# An antibody Fv against a bacterial HEPN domain

The surface to keep in mind is a loop and its neighboring helices on a bacterial HEPN domain-containing protein, where charged and aromatic side chains sit side by side. Our binder, an antibody Fv, covered this patch.

The target: MNDVRPERAWFEKADQDLEMARRALGPEKPLPGMACYHAQQCAEKYLKGYLIAQSISFRFVHDLVYLTQLCTTQESVFEKLMSAAEILGEYGVTMRYPMEDLEEPDIEAAREAIELAEQVVALVRRVS

The starting Fv: VH: EVQLEQSGAELMKPGASVKISCKATGYSITDYEMEWIKQRPGHSLEWIGEIGSDEGLVYYNEKVKGKVTFTADASSNTAYMQLSSLTSEDSAVYYCAREFLKKIYWGQGTTLTVSS VL: DIELTQSPATLSVTPGDSVSLSCRASQSIHKLLHWYQQKSHESPRLLIKYANELISGIPSRFSGSGSGTDFTLSINSVETEDFGVYFCQQLNSFPVTFGGGTKLDIK

Predicted structure:
């Protein structure tokens, strides 16, 4: 029996983002900004994949607080990710624009971002 | 700085079609969604729908299905909303809006008047 | 569609007064609600995201509260620049919908 799971495509892309985030912090010429960007993308895609698995429509946005609030309507345990969503939300597409008011993330911020993305992944996998 | 500049006011006859533009500066329209909102005089704001930042996904309010088409042109950084089969009920101010850096930016509005 | 009912329709106040504007949803929208201000002949301006998150650049006299079906926008010590119409918007379910608005007038 084949079970077509459109959320799997989202999780697979998200796993690629997480791998890219880890590689961006390799020992040679680390790129903390890109690591943060890909960590945010991983979390975004996992939250969207969960919503797709639940047949919940969502807006075409990059806002992790919004996506986490929607996930919480289905499983209250997602409230635990709200702090992660707020922190990671700083790193989305904003990393592609030069911003005079934003400091570039350092290696420690990027490590935190990856850990937060891993928390999102773990929770989504646990409840899916 | 982020700005959304909409095309100018339109005076149209019933049955015609019109295309309202929303040009973005300060970011690529392919990075964020674009929403379209209608406001008739004496009425509240009505969400028309949105066009996604990637894959060209669109969501239309059921009330406007078949009347409205969203498109985007990355080379000109411009989003478009086309309204067809115009009636007097389509007379309104139309806004484009989108999120950037946790804020939502709105175009200045395009006034559409449909009269015979 | 989720219906948002705003009350009162009009609120007349003197600068310096503190006010509360109500928005009630026809079903739970959790905290997926925004507040907008619209002045005459202008585009709406976002004040509050997700019920209680104040937008950068908006004066701290504005605050939001509530969850589920009952939401409040509060303005502490209204200033003359605050007069206009206030709309709530829900983002919980498609289609996205707005309330009918509360007009804040000078008394």
């Amino acid at each position: 029996m084949n079970d077509v799971r459109p959320e799997r495509a989202w999780f697979e892309k998200a796993d690629q983002d997480l791998e890219m985030a880890r590689r961006a912090l390799g020992p040679e010429k680390p790129l903390p900004g890109m690591a943060c960007y890909h960590a945010q993308q991983c979390a975004e895609k996992y939250l969207k994949g969960y919503l797709i698995a639940q047949s919940i429509s969502f807006r075409f946005v990059h806002d992790l607080v919004y996506l986490t609030q929607l996930c919480t309507t289905q499983e209250s345990v997602f409230e635990k990710l709200m702090s992660a969503a707020e922190i990671l939300g700083e790193y989305g597409v904003t990393m592609r624009y030069p911003m005079e008011d934003l400091e570039e993330p350092d290696i420690e911020a990027a490590r935190e971002a990856i850990e937060l993305a891993e928390q999102v992944v773990a929770l989504v996998r646990r409840v899916s | 700085e982020v700005q959304l500049e909409q095309s100018g006011a339109e005076l149209m006859k019933p049955g015609a079609s019109v295309k309202i533009s929303c040009k973005a500066t300060g970011y690529s329209i392919t990075d964020y969604e674009m929403e379209w909102i209608k406001q008739r005089p004496g009425h509240s704001l009505e969400w028309i729908g949105e066009i996604g930042s990637d894959e060209g996904l669109v969501y239309y309010n059921e009330k406007v299905k078949g009347k409205v088409t969203f498109t985007a042109d990355a080379s000109s950084n411009t989003a478009y909303m086309q309204l067809s089969s115009l009636t007097s009920e389509d007379s309104a101010v139309y806004y484009c809006a989108r999120e950037f850096l946790k804020k939502i930016y709105w175009g200045q509005g395009t006034t559409l008047t449909v009269s015979s | 569609d989720i219906e948002l009912t705003q009350s009162p329709a009009t609120l007349s106040v003197t600068p310096g007064d503190s006010v509360s504007l109500s928005c009630r949803a026809s079903q739970s929208i959790h905290k997926l609600l925004h507040w907008y201000q619209q002045k005459s002949h202008e585009s709406p301006r976002l004040l509050i995201k997700y019920a209680n998150e104040l937008i950068s650049g908006i004066p701290s006299r504005f605050s939001g509260s509530g969850s589920g079906t009952d939401f409040t926008l509060s303005i502490n010590s209204v200033e003359t620049e605050d007069f206009g119409v206030y709309f709530c918007q829900q983002l919980n379910s498609f289609p996205v919908t707005f309330g009918g608005g509360t007009k804040l007038d000078i008394k």

All structures and binding effects here were model predictions, and experiments might disagree. H: and L: mark the antibody's heavy and light chains, each numbered sequentially; bare residues belong to the target. A script chose the mutations, and each mutant was built on and compared with the best design so far, the reference.

## H:S53F/L:L91E/L:F94M/L:V96L

This first set left the Fv a stronger predicted binder. In CDR-H2, H:F53 reached F60, V61 and H62, where serine had made no steady contact. In CDR-L3, L:E91 added a salt bridge to its predecessor's packing against R59 and also met Y66. L:L96 closed in on R59, while L:M94 preserved contact with S57, F58 and R59. Any of them might have contributed, and all were carried forward.

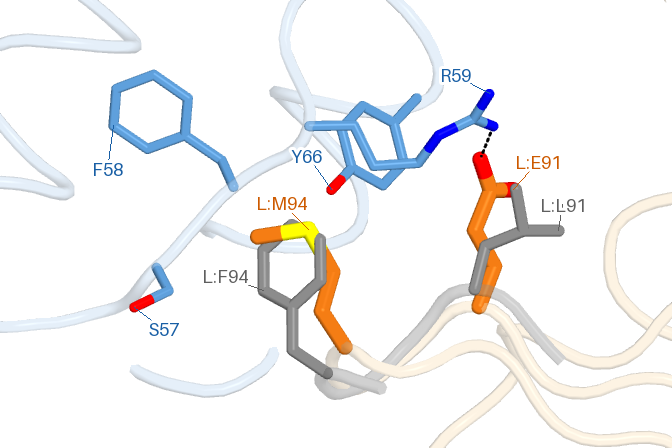
L:F94M and L:L91E near S57, F58, R59 and Y66, with old side chains gray, new ones orange and target residues blue. Dashes in these pictures mark polar contacts in a single prediction; the description keeps to bonds found in a majority of the models.

## H:F53L/L:L96I

Relative to the reference, H:F53L/L:L96I weakened the predicted interaction. L:I96 still lay against R59, but H:L53 let go of F60, V61 and H62. Perhaps leucine could not replace a flat ring there.

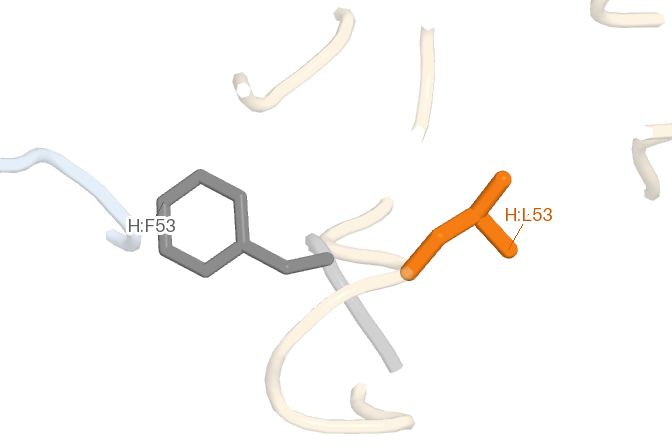
H:F53L, with the old binder laid onto the new pose and no target residue near enough to draw.

## L:Y50M

Versus the reference, L:Y50M was probably the weaker binder. In CDR-L2, methionine retained Y66 and Q69 but lost V65 and the hydrogen bond to the Y66 backbone. That suggested a use for tyrosine's ring and hydroxyl.

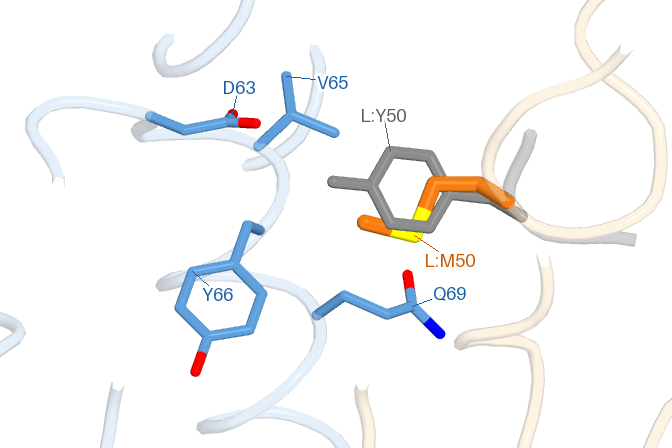
L:Y50M beside D63, V65, Y66 and Q69.

## H:K102Y

H:K102Y made the Fv a stronger binder in the model. This CDR-H3 lysine had only grazed E86. Tyrosine hydrogen-bonded to E86 and rested against it and V65, plausibly suiting a spot both polar and greasy. Nearby, H:F100 settled onto H62 and D63, and H:E99 traded an unfavorable approach to D63 for a salt bridge with R59. This became the reference.

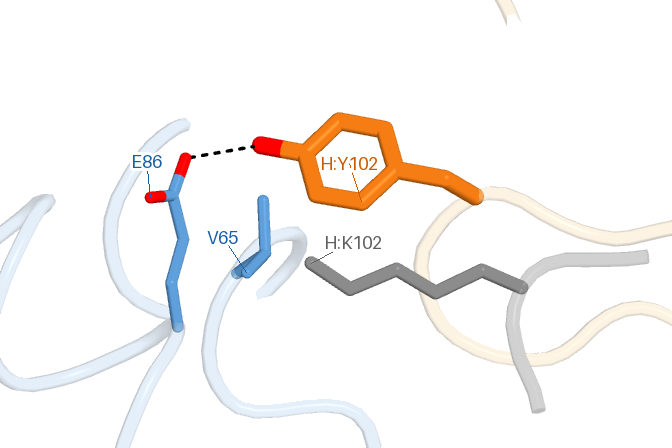
H:K102Y beside V65 and E86.

## H:E35Q/L:H30L

Against that reference, H:E35Q/L:H30L made the computed interaction much weaker. In CDR-L1, L:L30 kept T73 and added Q69, but in CDR-H1, neutral H:Q35 gave up the salt bridge to R59. CDR-H3 also lost contacts with H62 and D63. The missing charge was a likely culprit, though it was not tested alone.

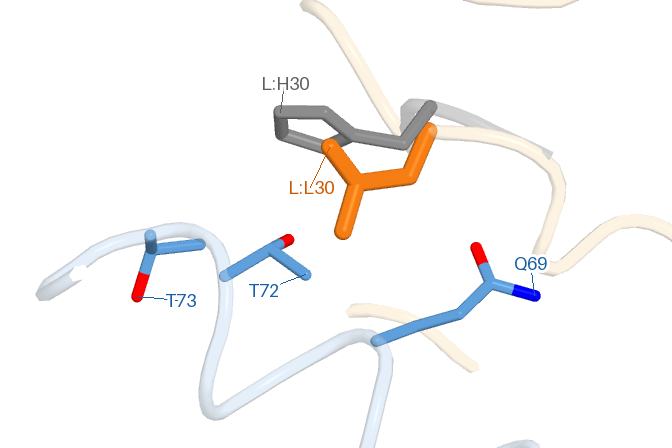
L:H30L near Q69, T72 and T73, with the old binder laid onto the new pose.

## H:F100G/H:L101Y/L:E91L/L:M94L

This mutant was probably a far weaker binder than the reference. H:G100 had no side chain to offer H62 and D63. H:Y101 retained only E90, losing leucine's contacts with D63, V65 and G89. L:L91 could not form the R59 salt bridge, and L:L94 merely brushed the loop. With so much removed together, we could not apportion the damage.

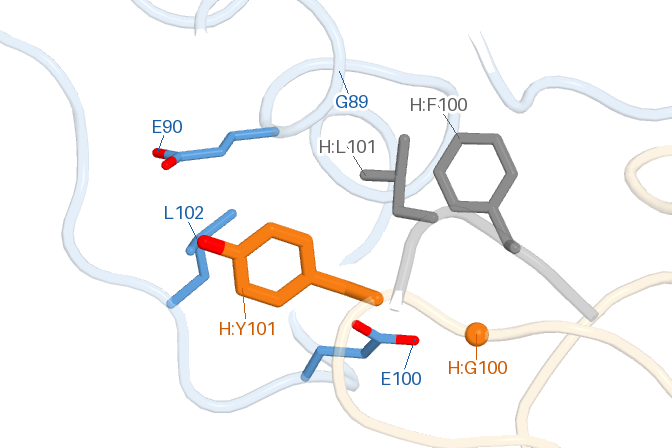
H:L101Y and H:F100G with G89, E90, E100 and L102, the old binder laid onto the new pose.

## H:E33A/H:Y102R/L:N92L/L:M94L

These mutations left a weaker predicted binder. H:A33 touched F60 but surrendered a salt bridge to R59. You might expect H:R102 to pair with E86, yet it hardly reached it and lost tyrosine's contact with V65. L:L94 again loosened from the loop, and L:L92, like the asparagine, only skimmed L70 and T73.

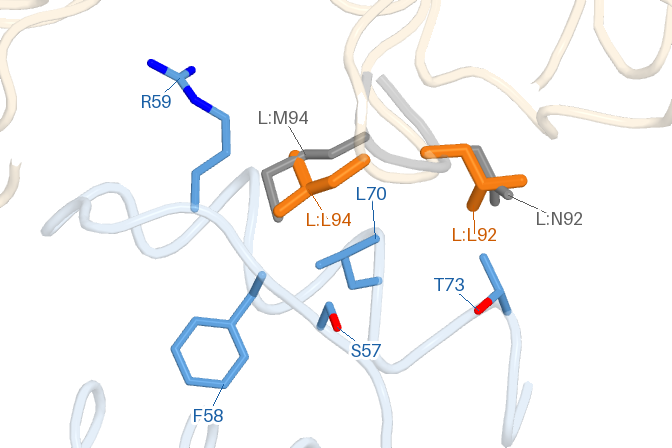
L:M94L and L:N92L near S57, F58, R59, L70 and T73.

## H:S28Y/H:Y32W/L:Y50W/L:E91R

Relative to the reference, this combination greatly weakened the modelled interaction, and the pose shifted. L:R91 put a positive charge beside R59, presumably turning attraction into repulsion. L:W50 kept V65 and exchanged Q69 for Y66. In CDR-H1, H:Y28 stayed marginal to Y97, and H:W32 found no steady partner.

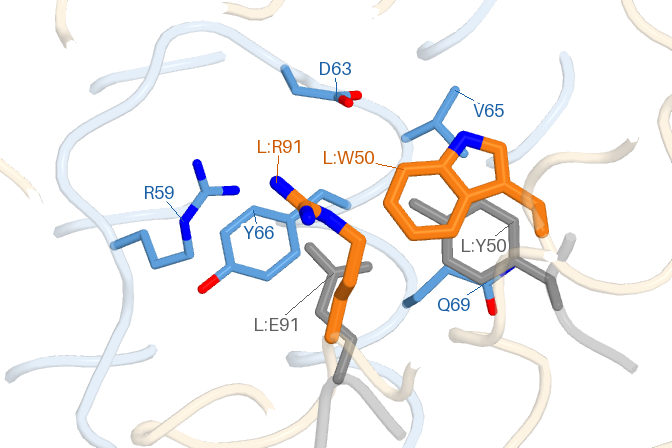
L:Y50W and L:E91R among R59, D63, V65, Y66 and Q69.

## H:I29F

Versus the reference, H:I29F was probably the weaker binder. Neither side chain at this CDR-H1 position steadily touched the target, so direct contacts offered no explanation. CDR-H3 lost contacts with H62 and D63, hinting at an indirect effect.

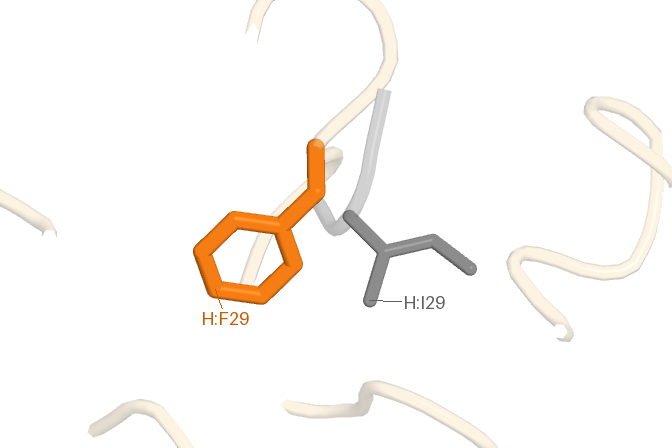
H:I29F, with no target residue near enough to draw.

## H:F53Y/L:N92V

H:F53Y/L:N92V left the Fv a stronger predicted binder. In the current reference, H:F53 no longer held steady contact. Tyrosine regained F60, V61 and H62 and added a hydrogen bond to K48, which may have anchored the ring. L:V92 remained peripheral to L70 and T73, although we could not exclude a contribution. Both went into the new reference.

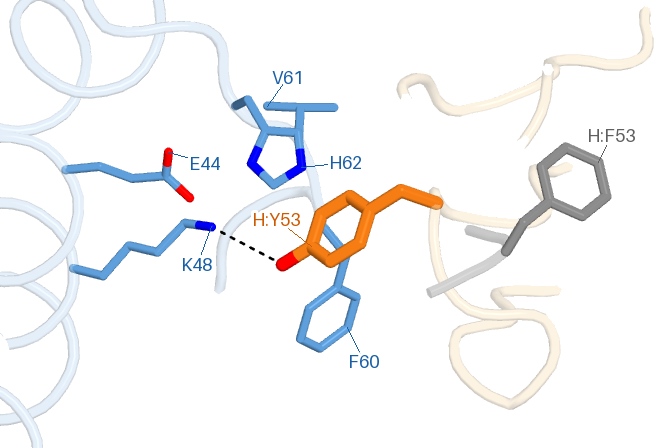
H:F53Y with E44, K48, F60, V61 and H62.

## H:Y53K

Against this reference, H:Y53K alone made the predicted interaction far weaker. Lysine lost all of tyrosine's contacts, the pose moved, and H:D31 parted from its salt-bridge partner R96. A flexible, positive side chain seemed a poor substitute for a ring near K48.

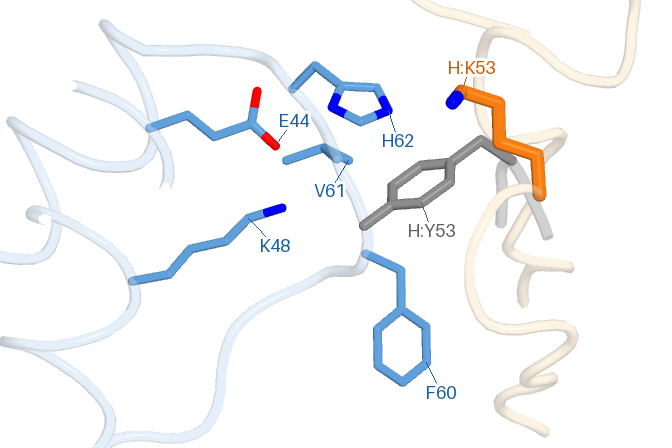
H:Y53K with E44, K48, F60, V61 and H62.

## H:F100N/L:Y50A

The H:F100N/L:Y50A mutant was probably much weaker than the reference. H:N100 lost H62 and D63, while L:A50 lost V65 and scarcely reached Q69. The pose shifted and H:Y53 came away from K48, F60 and V61, suggesting that the removed rings had helped seat the Fv.

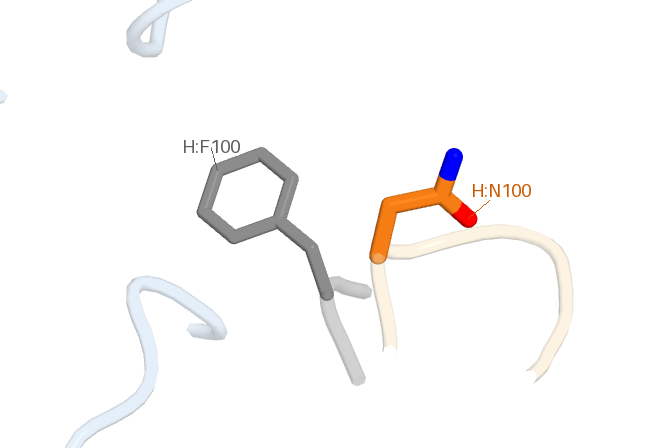
H:F100N, with the old binder laid onto the new pose and no target residue near enough to draw.

## H:Y53H/L:V92R

H:Y53H/L:V92R left a weaker binder by prediction. Histidine's smaller ring held F60 and H62, but not V61 or the K48 hydrogen bond. L:R92 did lie against L70 and T73, yet elsewhere the salt bridges from H:D31 to R96 and H:E33 to R59 disappeared. Either mutation might have been responsible.

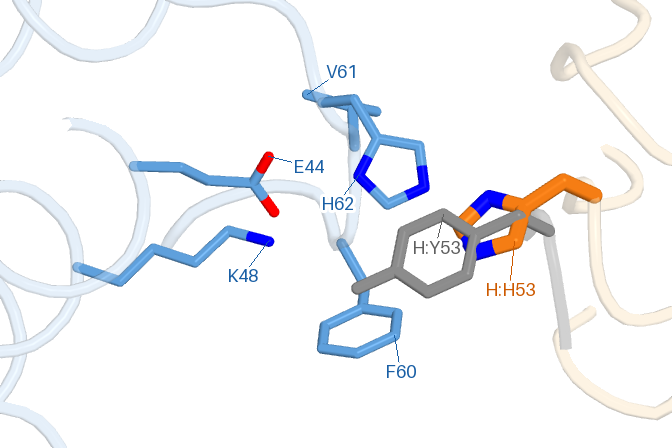
H:Y53H with E44, K48, F60, V61 and H62.

## H:Y53A/H:E99D/H:L101G/L:M94L

Relative to the reference, this set made the computed interaction far weaker and displaced the pose. H:A53 lost tyrosine's contacts, and the shorter H:D99 left R59 to sit near like-charged D63. H:G101 kept the backbone hydrogen bond to D63 but shed V65, G89 and E90, while L:L94 lost F58. The losses probably compounded.

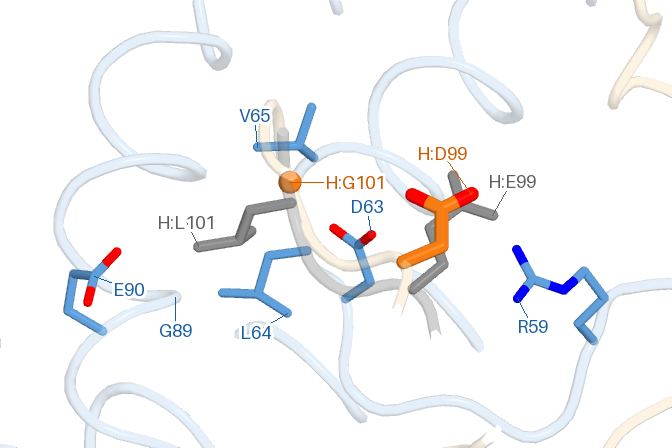
H:L101G and H:E99D with R59, D63, L64, V65, G89 and E90.

## What this target wants

The best design was the H:F53Y/L:N92V mutant, predicted to bind far better than the start. Altogether it carried H:S53Y/H:K102Y/L:L91E/L:N92V/L:F94M/L:V96L.

Its sequence: VH: EVQLEQSGAELMKPGASVKISCKATGYSITDYEMEWIKQRPGHSLEWIGEIGYDEGLVYYNEKVKGKVTFTADASSNTAYMQLSSLTSEDSAVYYCAREFLYKIYWGQGTTLTVSS VL: DIELTQSPATLSVTPGDSVSLSCRASQSIHKLLHWYQQKSHESPRLLIKYANELISGIPSRFSGSGSGTDFTLSINSVETEDFGVYFCQQEVSMPLTFGGGTKLDIK

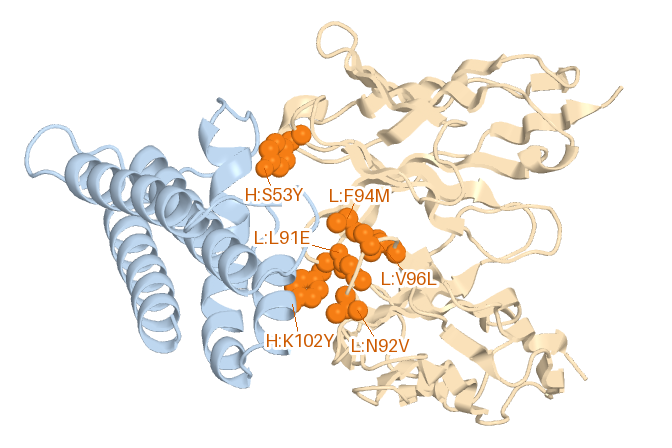
The final complex, with the target pale blue, the binder pale orange and side chains that differ from the start as orange spheres.

So what did the predictions favor? They favored surrounding R59 with glutamates, at H:33, H:35, H:50, H:99 and L:91, with L:M94 and L:L96 packed alongside and H:D31 paired with R96. They favored tyrosine where a ring could pack and a hydroxyl could bond: H:53 at F60, V61, H62 and K48, and H:102 at V65 and E86. They also favored keeping L:Y50 against V65 and Q69, H:F100 against H62 and D63, and H:L101 against V65, G89 and E90.

The models argued against neutralizing, shortening or reversing the acids around R59, and against shrinking H:100 or H:101, though that evidence came from combined mutants. Single mutations spoke more directly: avoid lysine at H:53 or H:102, methionine at L:50, and phenylalanine at H:29.